# Mutating a nanobody against a TonB C-terminal domain

The surface covered by this nanobody consisted of several beta strands and a neighboring loop, with hydrophobic side chains set among polar and charged ones. It belonged to a TonB C-terminal domain-containing protein from Balneolaceae.

Target sequence: MRSYTSKPLYLLGTTVLFVTLTSCSIFENEQDLAVCNKVFVVAEQMPDLKGSMANLQGKIEYPKEAKESGVEGRVTVQFVVDKFGDVRDAKVIRGIGAGADEEALRVVKTATFDPGEQDGEPVCVQYALSVNFRLEN

Starting nanobody: EVQLVESGGGLVQPGRSLTLSCAASGSTFEFAPYGWYRQAPGKQRELVAAIFIDSTDYADSVKGRFTISRDNAKNSIYLQMNSLRPEDTALYYCARRSSHSSSEIYWGQGTQVTVSS

Predicted structure:
């Protein structure tokens, strides 16, 4: 149990609920859930990808099924860049199948950004990247 | 290269409506964030409305009166402006944000909207 103190209450009141919930010590997880109260469509400063798109592209491991089937194209992944510059809620909005959509998701989830800003404060912003799958000749 | 061409501005009386159009070019039209901005004389340029995929956002001063929309088949973004007021008088710009750089914005040339009796 989280706090035995019975919490009853605001004794609940006790102050301390601190750490208020149960599940125990996992501070990072609870804070992640509270990161985005508003997600901007456009901010004064949009997020900037750390590193380069070429570096991100270099992380692609071409799926065996896609390679064997000759599948090529762009996979577009939509996500939120949170106040810390991390990718949240990534989903494929245009895919090419054959395992490429899953690989694009994997790679995009590794990206980090300088976060977007509004009025000098970091904010959550909608974003998208297209990951290119092209076979070598 | 991104090119943006606005149209639909003009002189209208208070309380009336206008629709602004922005014809866009580019291979990723559907997946880029777009906005309408305006600049009144002597004022800083401000965001009026934004659209990205199926999400929209509006400046408080225009909520309920203006609607941004897009037509992917025509590569066009629209701003429907209803219940226009003299303080809506400004040069209106369509803009596209870069997906690779936070500082890179592609601007149209602007279309003038004047709300006056």
């Amino acid at each position: 149990m989280r706090s035995y103190t019975s919490k009853p209450l605001y004794l609940l009141g006790t102050t301390v609920l601190f750490v208020t919930l149960t599940s125990c010590s996992i501070f990072e997880n609870e804070q992640d859930l509270a990161v985005c109260n508003k997600v901007f469509v456009v901010a004064e400063q949009m997020p900037d990808l750390k590193g380069s798109m070429a570096n991100l592209q270099g992380k692609i491991e071409y799926p065996k099924e896609a390679k064997e089937s000759g599948v090529e194209g762009r996979v577009t992944v939509q996500f939120v860049v949170d106040k810390f510059g991390d990718v949240r809620d990534a989903k494929v909005i245009r895919g090419i199948g054959a395992g490429a959509d899953e690989e694009a998701l994997r790679v995009v989830k590794t990206a980090t950004f300088d976060p977007g800003e509004q009025d000098g404060e970091p904010v959550c912003v909608q974003y998208a990247l297209s990951v290119n799958f092209r076979l070598e000749n | 290269e991104v090119q943006l061409v606005e149209s639909g501005g003009g002189l209208v009386q208070p309380g009336r409506s206008l629709t602004l159009s922005c014809a866009a070019s580019g291979s990723t039209f559907e997946f880029a964030p777009y906005g309408w901005y305006r600049q009144a004389p002597g004022k800083q340029r401000e965001l009026v409305a934004a659209i990205f995929i199926d999400s929209t956002d509006y400046a408080d001063s225009v909520k309920g009166r203006f609607t941004i929309s897009r037509d992917n088949a025509k590569n066009s973004i629209y701003l429907q402006m209803n219940s226009l007021r003299p303080e809506d008088t400004a040069l209106y710009y369509c803009a596209r944000r870069s997906s690779h750089s936070s500082s890179e914005i592609y601007w149209g040339q602007g279309t003038q909207v004047t709300v006056s009796s």

Residues are numbered sequentially along each chain, not by an antibody scheme. Every structure and outcome here reflects a computed view of the interface rather than a laboratory measurement.

At the start, the binder's CDR1 lay against the strands, while CDR2 and CDR3 reached both strands and loop. Each design was made from the best one so far, called the reference.

1. Swapped into the starting reference, I53T and R97L greatly impaired predicted binding. Binder I53 had rested against target Q78 and I93; threonine hydrogen-bonded to Q78 but no longer reached I93. Binder L97 kept arginine's contact with target V42 but lost M46 and the hydrogen bonds to the A43 and E44 backbone. Neither mutation could be blamed alone.

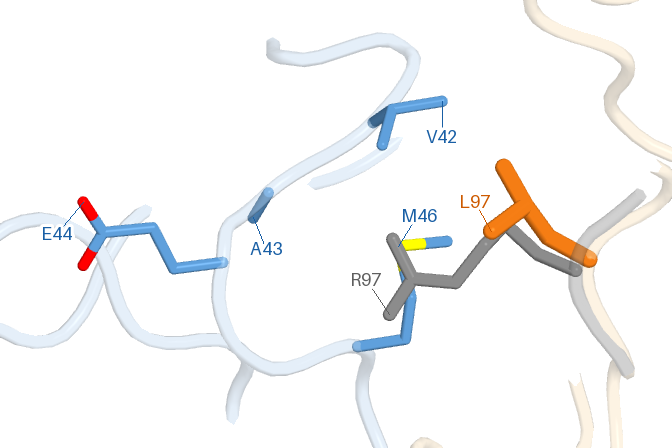
R97L beside target V42, A43, E44 and M46, with the old side chain gray, the new one orange and target residues blue. Only one of the repeated predictions is pictured each time, with dashes for its possible hydrogen bonds; some don't hold up in repeat predictions, and the text doesn't count them.

2. S55Q with D57W versus the reference gave a large predicted advantage to the reference. Binder S55 had grazed target V41 and Q126, while D57 had touched V41 and formed a salt bridge with target K38. The variant could not be placed reliably, so its contacts offered no explanation.

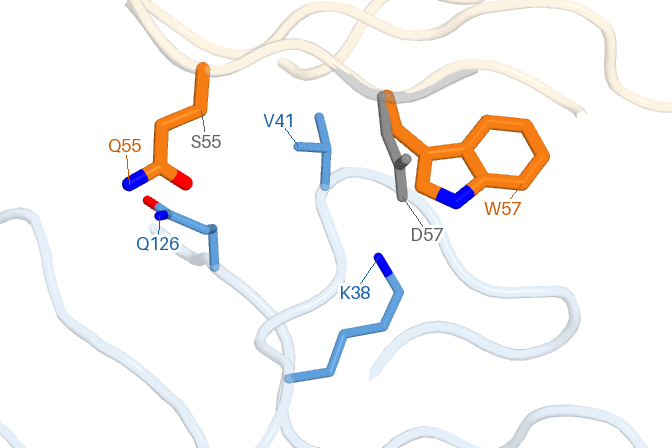
S55Q and D57W laid onto the earlier pose, near target K38, V41 and Q126.

3. F52L with R97H gave a binder predicted to be tighter, and it became the reference. Binder L52 kept target Q126 and Y127 but lost A128, and H97 retained only V42 of arginine's partners. Elsewhere, binder P33 met target M46, and binder S98 and S99 gained hydrogen bonds to target Y127 and A128, respectively. The smaller side chains may have let neighboring residues settle more favorably.

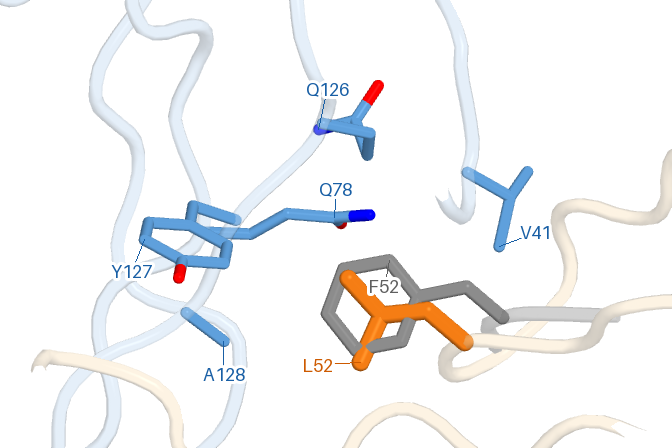
F52L among target V41, Q78, Q126, Y127 and A128.

4. If tested, L52I with D57T was expected to come out far behind the reference. Binder I52 kept target Q126 and Y127 and added V41. Binder T57 still touched V41 but gave up the salt bridge to target K38. Losing a polar contact without replacement may have hurt, as may isoleucine's branching near the backbone.

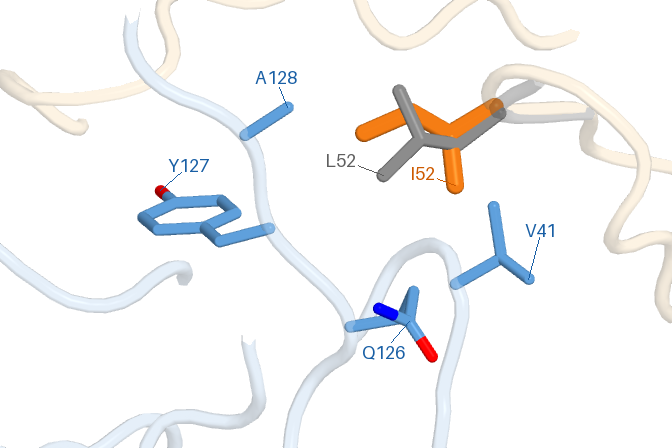
L52I beside target V41, Q126, Y127 and A128.

5. Introduced into the reference, D57P and S99R sharply weakened modelled binding. Binder D57 had paired with target K38, and binder S99 had hydrogen-bonded to the target's A128 backbone. No trustworthy arrangement emerged for the variant. Proline restricts the backbone and arginine needs much more room than serine, so either could have disturbed the fit.

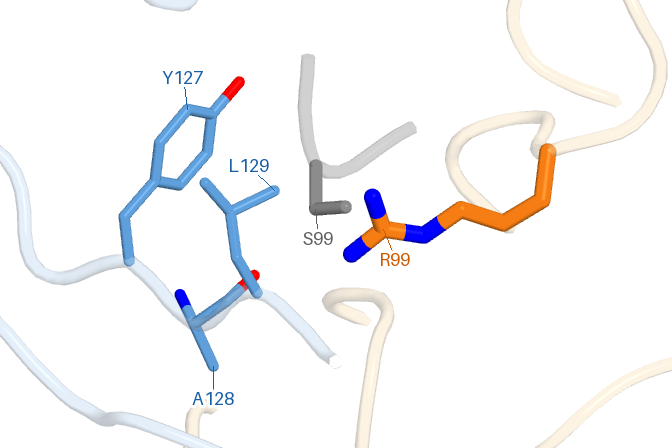
S99R laid onto the earlier pose, near target Y127, A128 and L129.

6. S55D with D57Q, set against the reference, took the predicted advantage and was carried forward. Where serine had made only glancing contact, binder D55 hydrogen-bonded to target Q78 and leaned on Q126. Binder Q57 stayed against target V41 and traded the K38 salt bridge for hydrogen bonds to the V41 and V42 backbone. Glutamine is longer than aspartate and can donate as well as accept hydrogen bonds, which plausibly suited this exposed backbone.

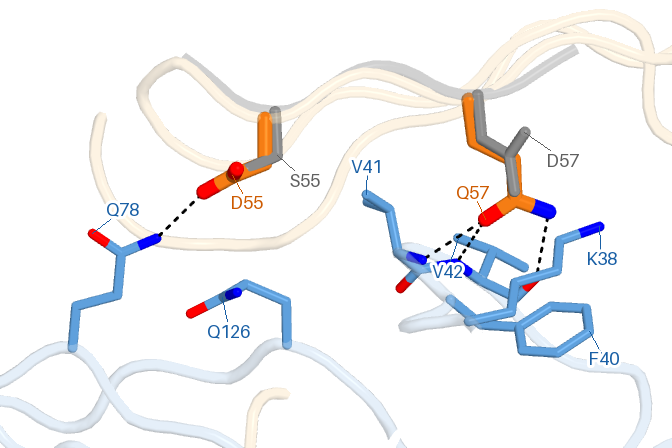
D57Q and S55D with target K38, F40, V41, V42, Q78 and Q126.

7. H97G with S102P yielded a binder computed to be much looser. Glycine removed binder H97's contact with target V42. Binder P102 lay against target M46 and D48 but lacked serine's hydrogen bonds to Q45 and D48, and binder H100 lost its hold on target L49. Either an emptied position 97 or a reshaped CDR3 could have been responsible.

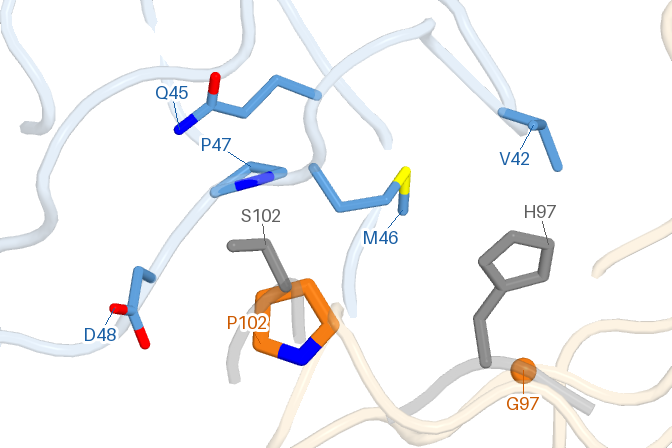
S102P and H97G near target V42, Q45, M46, P47 and D48.

8. H100T with S101T was expected to finish about level with the reference, which stayed. Binder T100 lost target M53 but kept its packing and backbone hydrogen bond with L49, while binder position 101 remained peripheral. A bond between backbones needs no particular side chain, which may explain the tolerance.

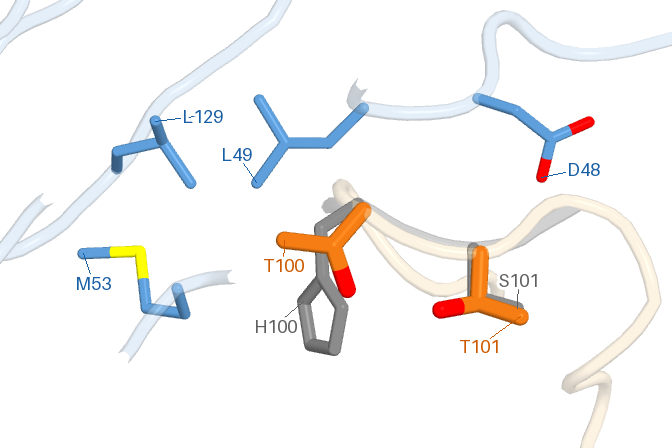
H100T and S101T near target D48, L49, M53 and L129.

9. Placed in the reference, E30V and S99W reduced predicted binding. Valine could not keep binder E30's salt bridge with target R94. Binder W99 exchanged serine's hydrogen bond to target A128 for packing and a backbone hydrogen bond with Y127. Binder S98 lost its own bond to Y127, and H100 left target L49, suggesting that the bulky ring displaced CDR3.

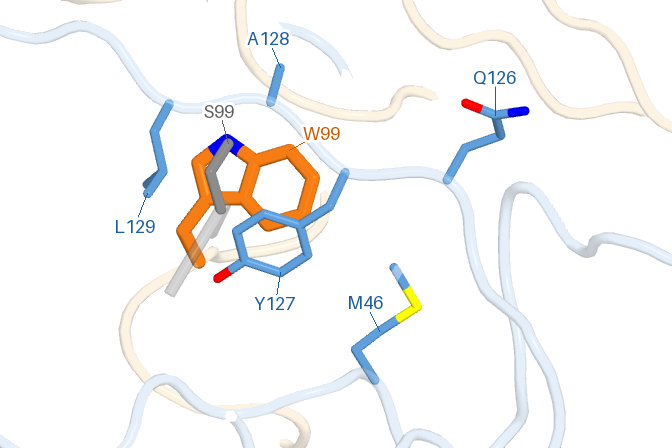
S99W among target M46, Q126, Y127, A128 and L129.

10. Between S99M with S102L and the reference, the prediction favored the reference. Binder M99 packed against target A128 instead of hydrogen-bonding to it, and its backbone bonded to Y127. Binder L102 spread along target Q45 to D48 without serine's hydrogen bonds, and binder H100 again left target L49. The added packing apparently did not repay these losses.

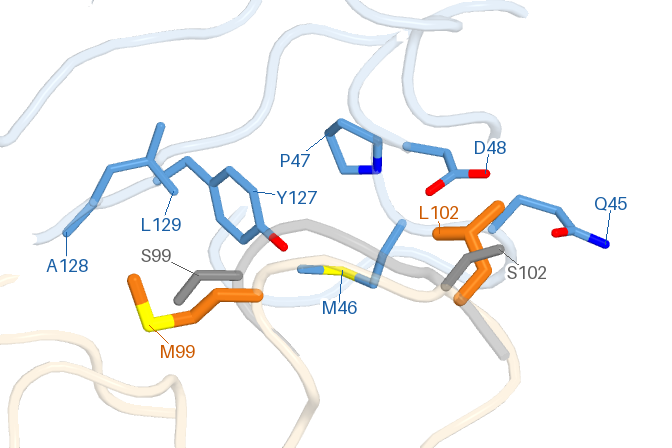
S102L and S99M beside target Q45 to D48 and Y127 to L129.

11. S102P with S103N produced a binder modelled as tighter, and it became the reference. Binder P102 gave up hydrogen bonds to target Q45 and D48 and nestled against M46 and Y127. Binder S103 had lacked a stable partner, whereas asparagine touched target M46 and hydrogen-bonded to its backbone. Binder S98, S99 and H100 lost hydrogen bonds. Since P102 also appeared in design 7, its value seemed to depend on the accompanying mutation.

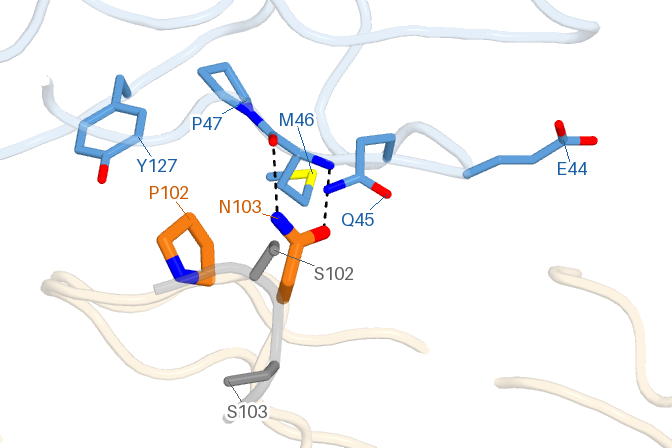
S102P and S103N, with the old binder laid onto the new pose, near target E44 to P47 and Y127.

12. In a test, A50H with T56V was predicted to fall far behind the reference. Binder H50 touched target V41 and V42, as alanine had, and binder position 56 still only brushed V41. Binder Q57 gained packing with V42 while H97 lost it, hinting that the larger residue at 50 crowded this patch.

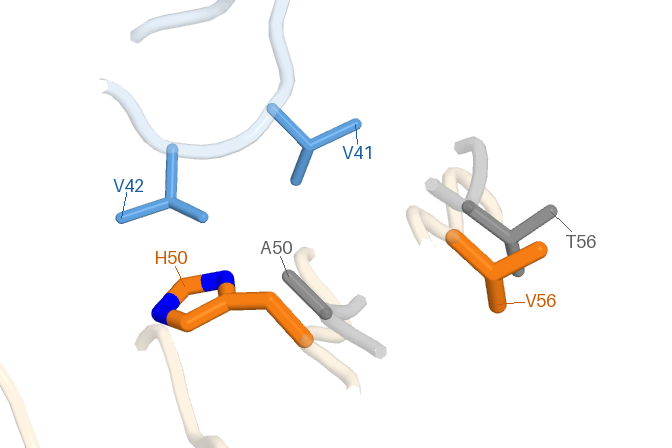
A50H and T56V beside target V41 and V42.

13. Built into the reference, T56W and N103I severely impaired computed binding. Despite its size, binder W56 only skimmed target V41, like threonine. Binder I103 lost asparagine's packing and hydrogen bond with target M46, while binder P102 shifted from target Y127 to D48 and binder H100 left target M53. Isoleucine's side chain cannot hydrogen-bond, which may have cost CDR3 an anchor.

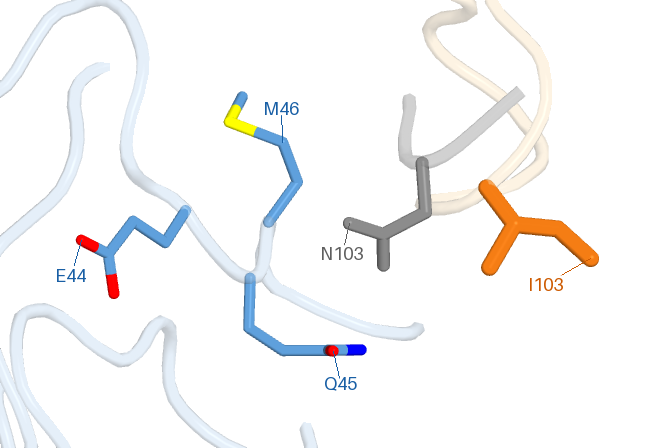
N103I near target E44, Q45 and M46.

14. T28N with H100Y versus the reference was roughly a predicted tie, and neither mutation was kept. Binder position 28 stayed at the fringe of target R74. Binder Y100 preserved histidine's contact with target M53 and added L129, with no evident benefit.

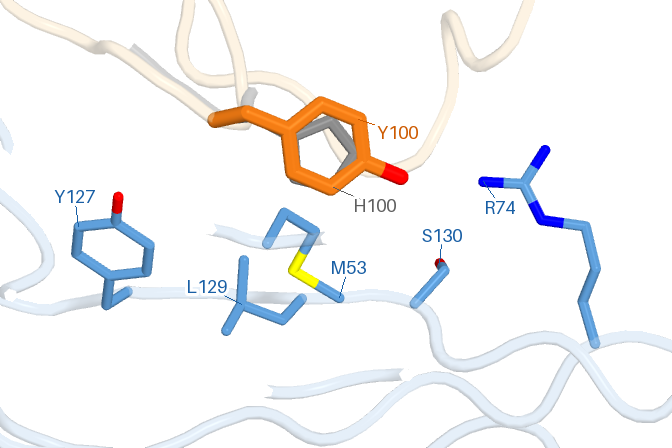
H100Y among target M53, R74, Y127, L129 and S130.

15. L52S with P102L left a binder predicted to be far looser. Binder L52 had covered target Q126, Y127 and A128 in this reference, whereas serine only hydrogen-bonded to Q126. Binder L102 kept proline's partners, but D55 moved its hydrogen bond from target Q78 to Q126, and binder H100 lost target M53. Reduced hydrophobic cover of the strand was a plausible cause, though not an isolated one.

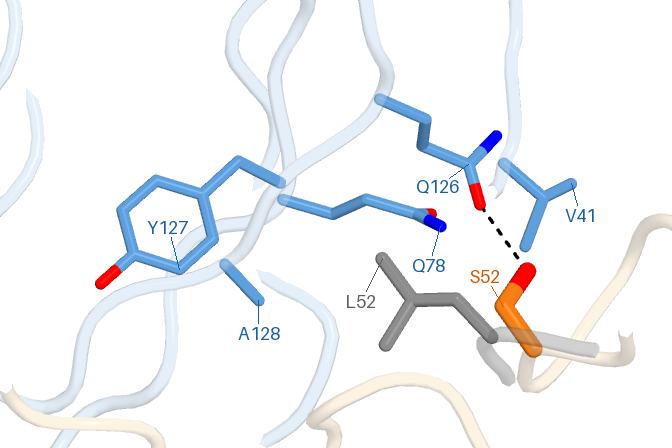
L52S beside target V41, Q78, Q126, Y127 and A128.

16. If tested, H100Y with S101R was expected to come out about even with the reference, which was retained. Binder Y100 traded target M53 for L129 and a backbone hydrogen bond to Y127. Binder R101 formed a salt bridge with target D48, where serine had no lasting contact. Such bridges often add little when water competes for the charges, as it may have here.

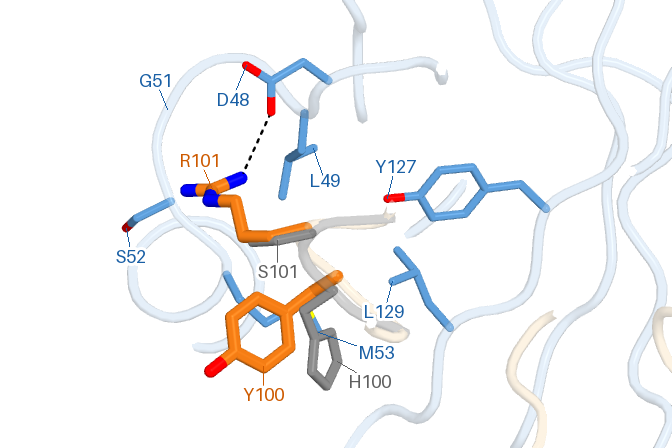
H100Y and S101R near target D48, L49, M53, Y127 and L129.

The best overall was design 11, carrying F52L, S55D, D57Q, R97H, S102P and S103N, with predicted binding far better than at the start.

Final sequence: EVQLVESGGGLVQPGRSLTLSCAASGSTFEFAPYGWYRQAPGKQRELVAAILIDDTQYADSVKGRFTISRDNAKNSIYLQMNSLRPEDTALYYCARHSSHSPNEIYWGQGTQVTVSS

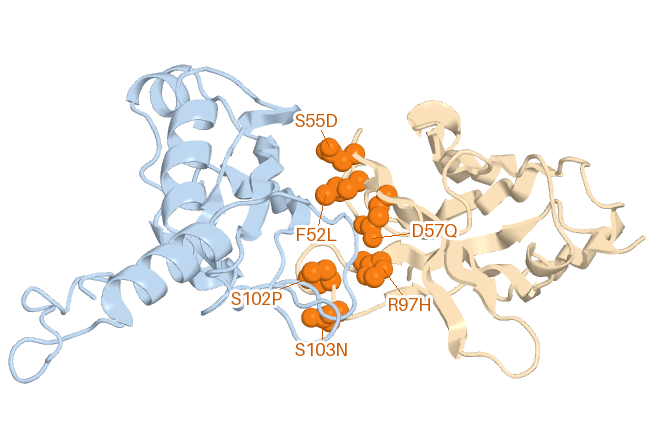
The final complex, with the target pale blue, the binder pale orange and side chains that differ from the start as orange spheres.

For this target, the predictions favored hydrophobic cover of the strands, bordered by polar contacts. Binder F31 and I53 covered the patch around target I93, and leucine at 52 lay across target Q126 to A128. Beside them, binder E30 paired with target R94, and binder D55 with target Q78.

Along the target's loop, they favored a small residue at binder position 50 and histidine at 97 against target V42, with binder P102 against target M46 and Y127. Amide side chains at binder positions 57 and 103 supplied hydrogen bonds to the loop's backbone. Binder positions 28, 100 and 101 tolerated change without a clear gain.

The predictions disfavored designs with bulk at binder position 50 or 99, serine or isoleucine at 52, glycine or leucine at 97, or hydrophobic replacements at 30, 57 or 103. Because mutations came in pairs, each preference remained an inference.